User: The target is an HPt domain-containing protein from Mesorhizobium: MDVAQDALDKLLDLIGGDQDSLAELIESFLEESTLLVEQMRRAAESGDRSGLGRAAHTLKSSARDFGANQLSALCAAMEQSCRASMPGGAATEVELIADACDRVSGDLSSRLADLKRGGQPNEHRIGDTTT
The starting binder is a nanobody, numbered sequentially along its chain: QVQLQESGGGLVQAGGSLRLSCAGSGRNVSFAVMAWFRQAPGKEREFVSSIFSSQRYIVYRDSVKGRFTIARDNAANAVYLQMNSLKPEDTAVYYCAALGSSDYTTYWGQGTQVTVSS

Modelled complex:
């Protein structure tokens, strides 16, 4: 497991037990992480060092929010490597990141399925962009 | 090692305002989520509001929506709670809580008293 279920329980507690908010957070990560991995692939193919580093930085931060330490560490290494020059073997390292991201996404998707089966609308939930 | 310190509590009349602050300290500290909880005498601790490090995601307890505003300063490892239109029902000890990004451990502050007189 790349994201422990007890880590997600701690996260749920810190948002007041708001299961719909947790589900939306997970859905946002699943969508965003897919886009970021594609951005990394394109950046590695085109030699876009700064784009590769920025995408790695963003995914590093999102992974840390969920306690996905292996994915975060891979992203941190990519970000660091991008500071000076285009890393040799960038395409290979991006695929290592993609594999770790798939495992994190699998763990999060399992929790999301559980939330949707047992979940109910949260009457006081606030969207992330309006606050 | 990691410590949270609240400040800004006090006595205020109903309808008044207070701003709570909480700062985290410690080596290599960062927080995925920072939150405010409160506990009135004889009651269980209850959630008030939380904010993620991205600041894209904010949650409020229904009874404080529109009156309380949470914000955070990631560079300072700090979270703030602006409390407007205070009611006697808001009287409680307010606790800062945070979830460490790296260790995924929940940290709690010592609490700060908020008293709203009618």
Where does it sit?

Expert: It sits on a mostly helical face of the target, where Leu11, Leu14, Ile15 and Leu25 form a hydrophobic patch, with charged residues such as Glu24, Glu32, Arg64 and Asp65 nearby. All three nanobody CDR loops take part, along with framework residues Phe37 and Phe47. The structures and binding effects here, however plausible, are computed rather than measured.

User: Take binder arginine 56 to aspartate with isoleucine 58 to methionine. Is predicted binding stronger or weaker?

Expert: Neither; about equal. In CDR2, Arg56 loses its salt bridge to the target's Glu32, and neither new residue holds a lasting contact, while binder Tyr57 gains a hydrogen bond to target Ser21. The bridge seems dispensable, and the start remains the best design so far.

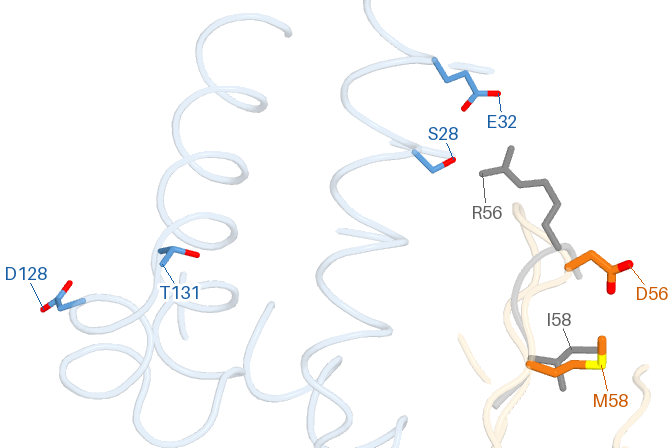
Arginine 56 to aspartate and isoleucine 58 to methionine near target Glu32 and Thr131, with old side chains gray, new ones orange and target residues blue. In every panel, a dashed line is a polar contact in that particular model; the text goes by what most predictions agree on, which may be fewer bonds.

User: Does valine 33 to tryptophan with phenylalanine 52 to leucine raise, lower or preserve predicted binding?

Expert: It lowers it sharply. Val33 in CDR1 rests on the target's Leu14, and the much larger tryptophan also reaches Leu11. Position 52 in CDR2 leaves target Leu11, Ile15 and Leu25 for Asp65 and Phe66. The binder shifts, losing hydrogen bonds from its Ser50 and Tyr57. Crowding is plausible, but this pair alone cannot show which change is responsible.

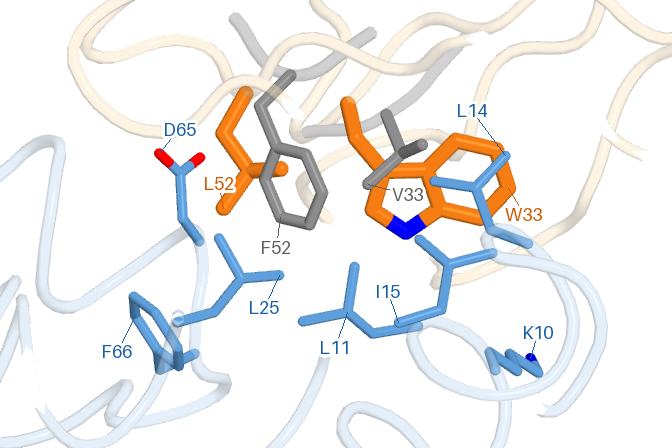
Valine 33 to tryptophan and phenylalanine 52 to leucine, with target Leu11, Leu14, Ile15 and Phe66.

User: Where does phenylalanine 52 to leucine alone land relative to the best design so far?

Expert: On par, as modelled. Leucine keeps the target's Leu25 and trades Leu11 and Ile15 for Asp65, while binder Thr106 picks up Leu14. A smaller hydrophobic residue suffices here, which implicates the tryptophan in the previous design.

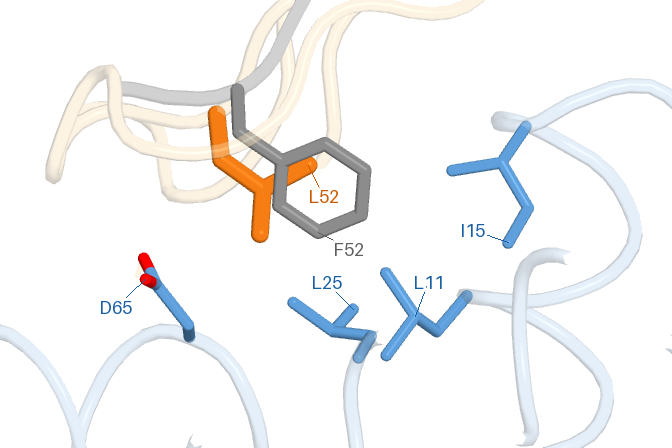
Phenylalanine 52 to leucine, with target Leu11, Ile15, Leu25 and Asp65.

User: What is the predicted binding consequence of tyrosine 57 to threonine?

Expert: None. This CDR2 tyrosine lies against the target's Ser21 and hydrogen-bonds to Glu24. Threonine gives up both and touches Leu25 instead, apparently an even exchange.

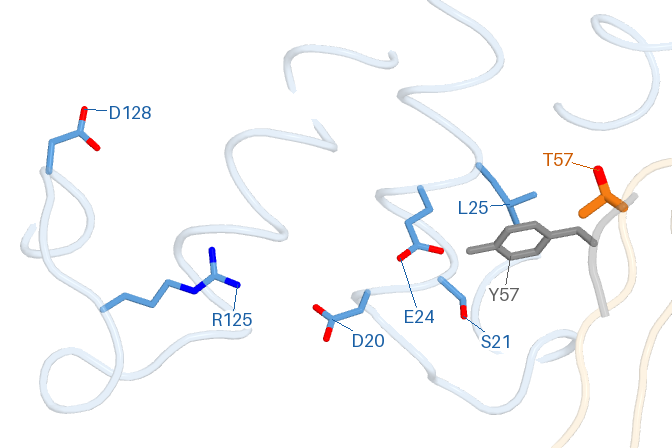
Tyrosine 57 to threonine, with target Ser21, Glu24 and Leu25.

User: Is tyrosine 104 to glycine expected to make the binder stickier?

Expert: No, about equally sticky. The CDR3 tyrosine touches the target's Ala7, Asp65, Phe66 and Gly67, whereas glycine keeps only the backbone hydrogen bond to Lys10. The binder resettles, and the backbones of its Ser53 and Ser54 bond to target Asp65, which may compensate.

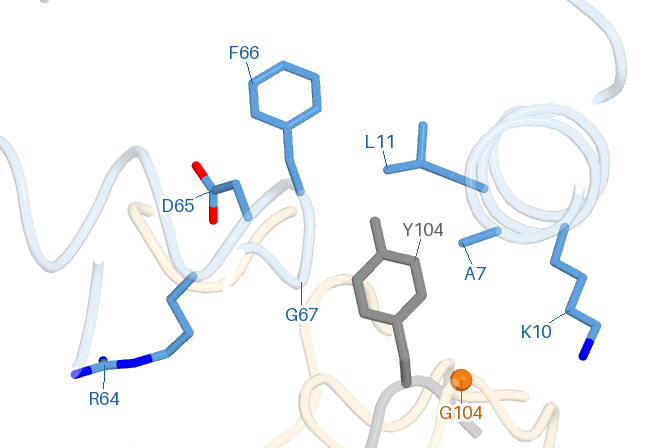
Tyrosine 104 to glycine, with target Ala7, Lys10, Asp65 and Phe66.

User: With tyrosine 57 to aspartate and isoleucine 58 to leucine, is predicted binding stronger or weaker?

Expert: Neither; much the same. Like threonine, Asp57 exchanges the target's Ser21 and Glu24 for Leu25, and Leu58 makes no lasting contact. Even a negative charge seems tolerated in this pairing.

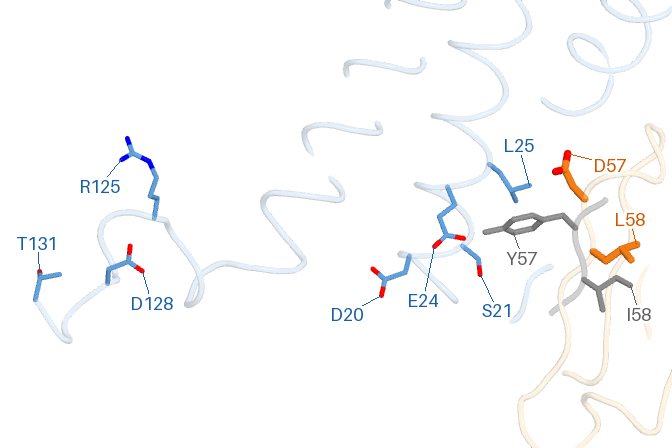
Tyrosine 57 to aspartate and isoleucine 58 to leucine, with target Ser21, Glu24, Leu25 and Thr131.

User: Does leucine 99 to proline with serine 101 to alanine raise, lower or preserve predicted binding?

Expert: It lowers it. In CDR3, Leu99 lies on the target's Lys10 and Leu11, but proline meets Leu14 instead, and Ala101 lets go of Arg64. The binder moves, and its Tyr104 loses target Phe66. Proline's constrained backbone may reshape the loop, though the two changes are not separated.

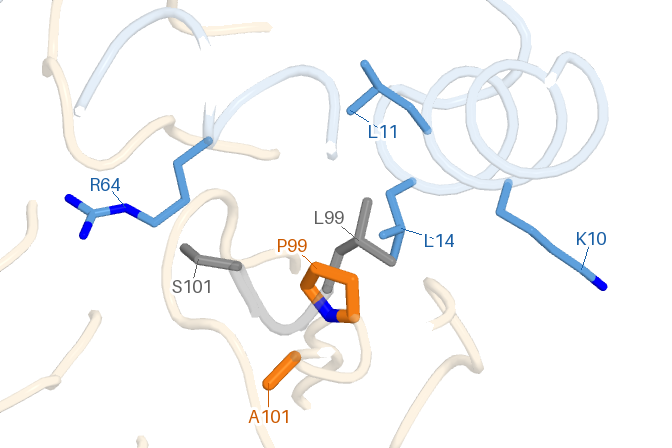
Leucine 99 to proline and serine 101 to alanine, with target Lys10, Leu11, Leu14 and Arg64.

User: Where does alanine 35 to tyrosine with phenylalanine 52 to leucine land against the best design so far?

Expert: Far below it in the predictions, with no reliable placement on the target and so no new contacts to read. Ala35 in CDR1 only grazes the target's Leu14. Since Leu52 is tolerated alone, the likely trouble is a tyrosine too large for that space.

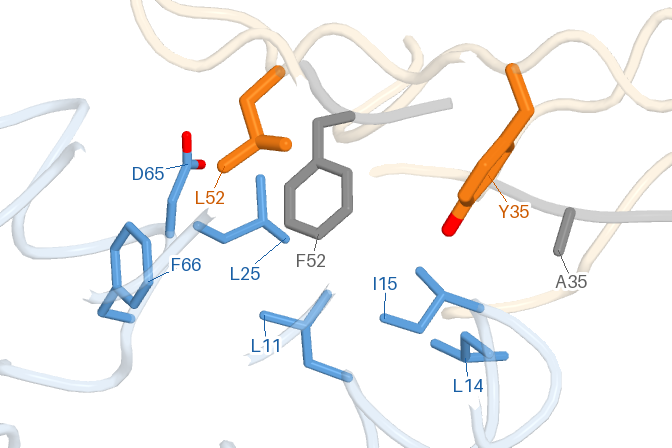
Alanine 35 to tyrosine and phenylalanine 52 to leucine, with target Leu11, Leu14, Ile15 and Leu25.

User: Give a verdict on the predicted effect of tyrosine 57 to asparagine on binding.

Expert: None. Asparagine also swaps the target's Ser21 and Glu24 for Leu25, and binder Phe47 gains Leu14. The aromatic ring at 57 appears optional.

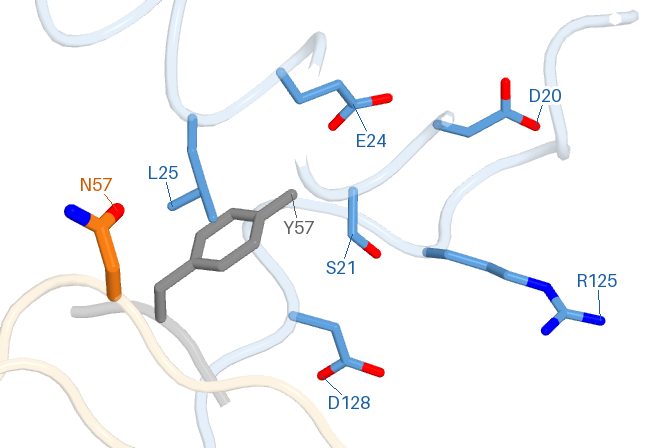
Tyrosine 57 to asparagine, with target Ser21, Glu24 and Leu25.

User: Is serine 30 to leucine predicted to make the binder stickier?

Expert: No, about as sticky as before. Ser30 in CDR1 hydrogen-bonds to the target's Arg64, which leucine merely brushes. That bond probably contributes little, perhaps because water can supply a similar one.

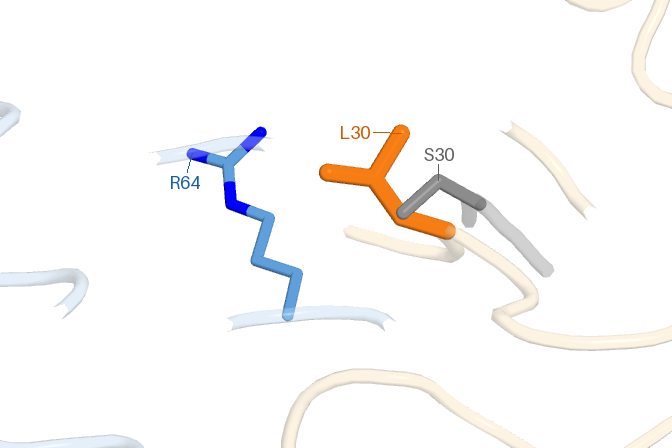
Serine 30 to leucine, with target Arg64.

User: For leucine 99 to phenylalanine with serine 101 to aspartate, is predicted binding stronger or weaker?

Expert: Much weaker. Phe99 adds the target's Leu14 to Lys10 and Leu11, and Asp101 forms a salt bridge with Arg64. Yet the binder is displaced: its Tyr57 loses target Ser21, and its Tyr104 loses Ala7 and a hydrogen bond to Asp65. Local gains seem to cost the overall fit, though either change could be the cause.

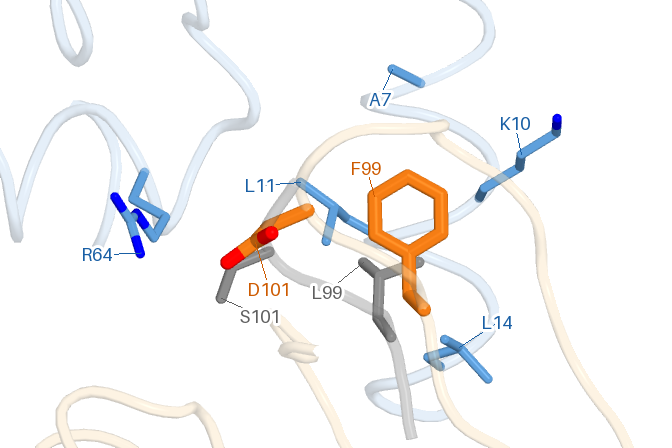
Leucine 99 to phenylalanine and serine 101 to aspartate, with target Lys10, Leu11, Leu14 and Arg64.

User: Does valine 33 to lysine with tyrosine 57 to leucine raise, lower or preserve predicted binding?

Expert: It lowers it greatly, leaving no trustworthy bound arrangement. Position 57 has accepted varied residues, so suspicion falls on lysine, a long, charged chain where valine meets the target's oily Leu14. Neither change is tested alone, however.

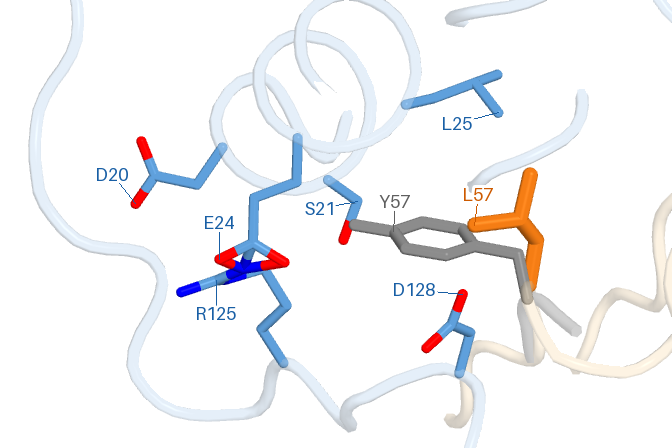
Tyrosine 57 to leucine, with the variant laid onto the earlier design's pose, near target Ser21, Glu24 and Leu25.

User: Where does valine 33 to arginine land relative to the best design so far?

Expert: Below it, as computed. Arginine reaches the target's Leu11 as well as Leu14, but the binder shifts. Its Ser50 loses the hydrogen bond to Leu14's backbone, and its Phe52 slides from Ile15 and Leu25 to Phe66. Together with tryptophan and lysine, this suggests that position 33 has little room for a large side chain.

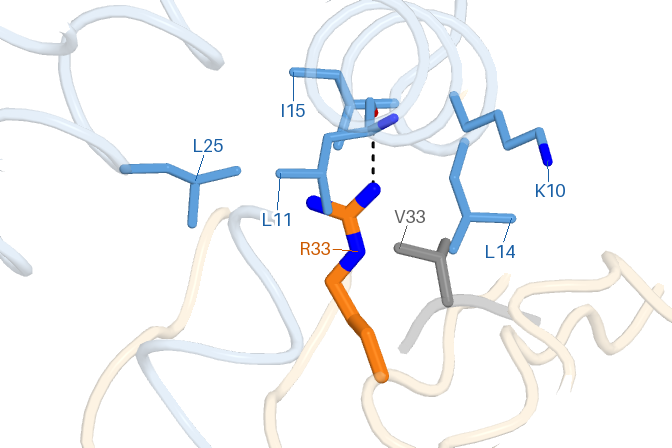
Valine 33 to arginine, with target Leu11, Leu14, Ile15 and Leu25.

User: What is the predicted binding consequence of tyrosine 104 to arginine?

Expert: None. Arginine gives up the ring's packing, keeps the backbone hydrogen bond to the target's Lys10 and bonds to Arg64's backbone. The binder moves, and its Ala32 and Tyr57 lose contacts without evident cost. As with glycine, the Lys10 bond survives and may matter more than the side chain.

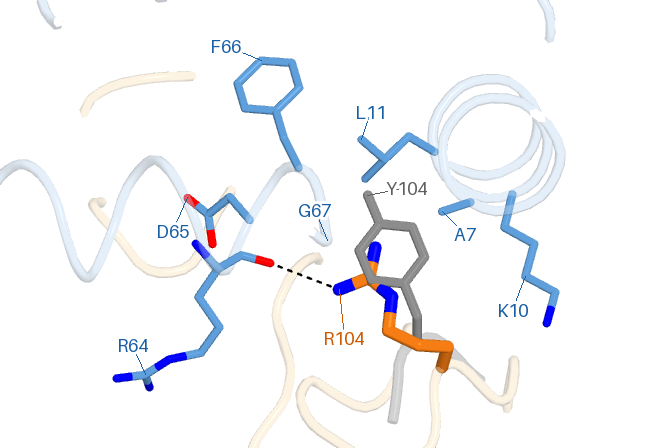
Tyrosine 104 to arginine, with target Lys10, Arg64, Asp65 and Phe66.

User: Is alanine 32 to glycine expected to make the binder stickier?

Expert: No, about equally sticky. Without its methyl group, this CDR1 residue hardly reaches the target's Asp65. The binder readjusts, losing some hydrogen bonds and gaining others, including one from its Ser54 backbone to Asp65. The start is still the best design so far.

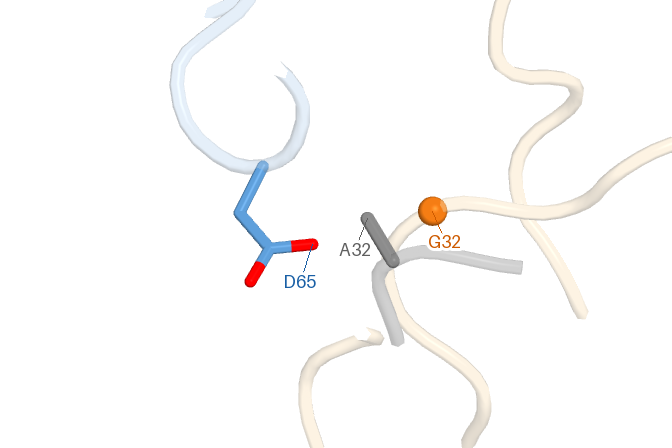
Alanine 32 to glycine, with target Asp65.

User: With phenylalanine 52 to isoleucine and serine 102 to glycine, is predicted binding stronger or weaker?

Expert: Stronger, and both changes carry forward in the new best design so far. Ile52 touches the target's Leu25 and Asp65 in place of the phenylalanine's Leu11, Ile15 and Leu25. Gly102 in CDR3 drops a hydrogen bond to target Arg64, and binder Thr106 gains Leu14. The neutral Leu52 design has similar contacts, so these do not explain the gain. Isoleucine's branched shape or glycine's flexibility might help, but neither can be credited alone.

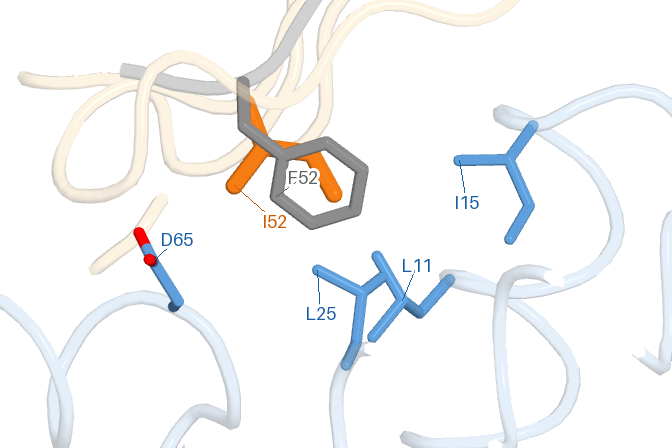
Phenylalanine 52 to isoleucine, with target Leu11, Ile15, Leu25 and Asp65.

User: On that design, does serine 54 to phenylalanine raise, lower or preserve predicted binding?

Expert: It raises it, so this becomes the best design so far. Ser54 in CDR2 touches the target's Ser61 and hydrogen-bonds to Asp65. Phenylalanine bonds to Asp65 through its backbone and settles among target Ser28, Phe29, Glu32, Ser62, Asp65 and Phe66. The ring probably fills a hollow that serine leaves open, burying nonpolar surface against two target phenylalanines.

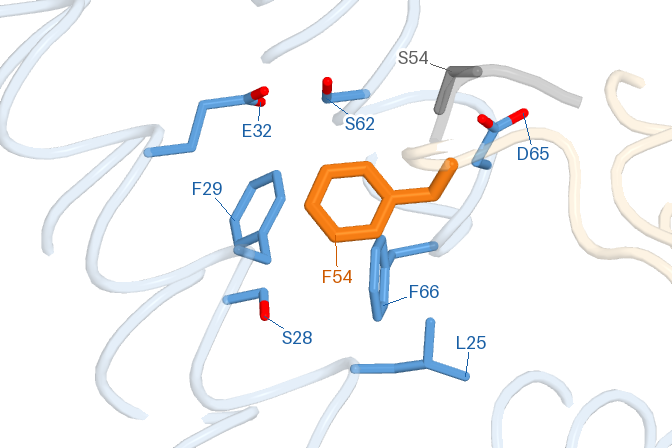
Serine 54 to phenylalanine, with target Ser28, Phe29, Glu32, Ser62, Asp65 and Phe66.

User: Where does serine 30 to phenylalanine land relative to the best design so far?

Expert: On par in the predictions, so serine stays. Ser30 now only skims the target's Arg64, and the ring lies against it with no clear benefit. As with leucine, this position seems to matter little.

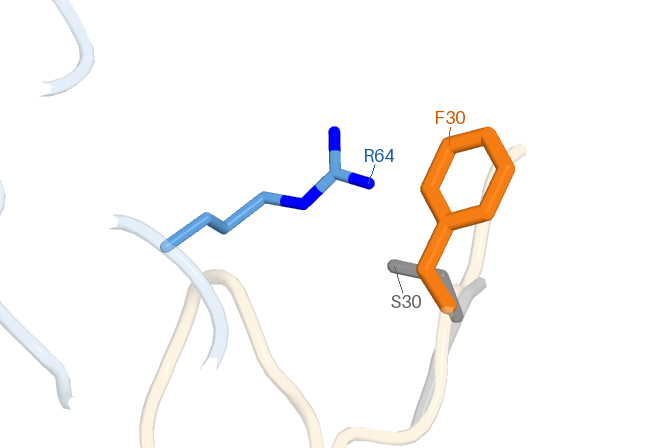
Serine 30 to phenylalanine, with target Arg64.

User: Which design is best overall?

Expert: The one combining phenylalanine 52 to isoleucine, serine 54 to phenylalanine and serine 102 to glycine. It is predicted to bind far better than the start, with a confidently modelled interface.

Its sequence is: QVQLQESGGGLVQAGGSLRLSCAGSGRNVSFAVMAWFRQAPGKEREFVSSIISFQRYIVYRDSVKGRFTIARDNAANAVYLQMNSLKPEDTAVYYCAALGSGDYTTYWGQGTQVTVSS

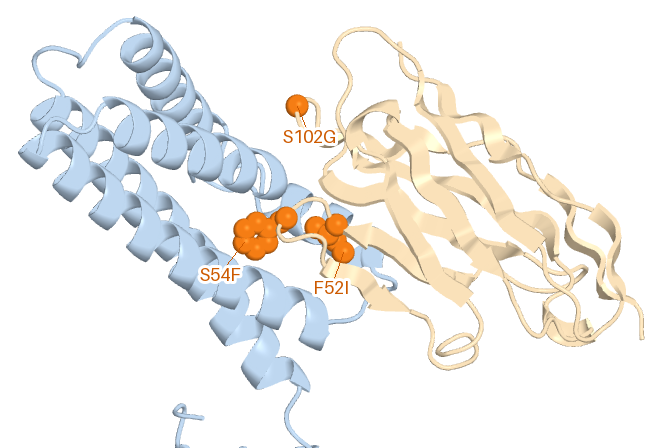
The whole final complex, with the target pale blue, the binder pale orange and side chains that differ from the start as orange spheres.

User: What does this target want from a binder?

Expert: The predictions favor a close-fitting nonpolar surface over the target's Leu11, Leu14, Ile15 and Leu25. On the binder, that means a small hydrophobic residue at 33, a hydrophobic one at 52 and leucine at 99, supported by Phe37, Phe47 and Val59, which are never varied. Isoleucine at 52 is favored together with glycine at 102. The clearest single gain is an aromatic ring at 54, against target Phe29 and Phe66.

Hydrogen bonds accompany this packing, from binder Ser50 to the backbone of target Leu14, from Ser53 and Phe54 to Asp65, and from the backbone at 104 to Lys10. Binder positions 30, 32, 56, 57, 58 and 104 tolerate at least some changes.

The predictions argue against large or charged residues at 33, probably against bulk at 35, and against either paired replacement tried at 99 and 101. An extra contact or salt bridge is no guarantee of better predicted binding, especially when it comes with a shift that breaks the existing fit.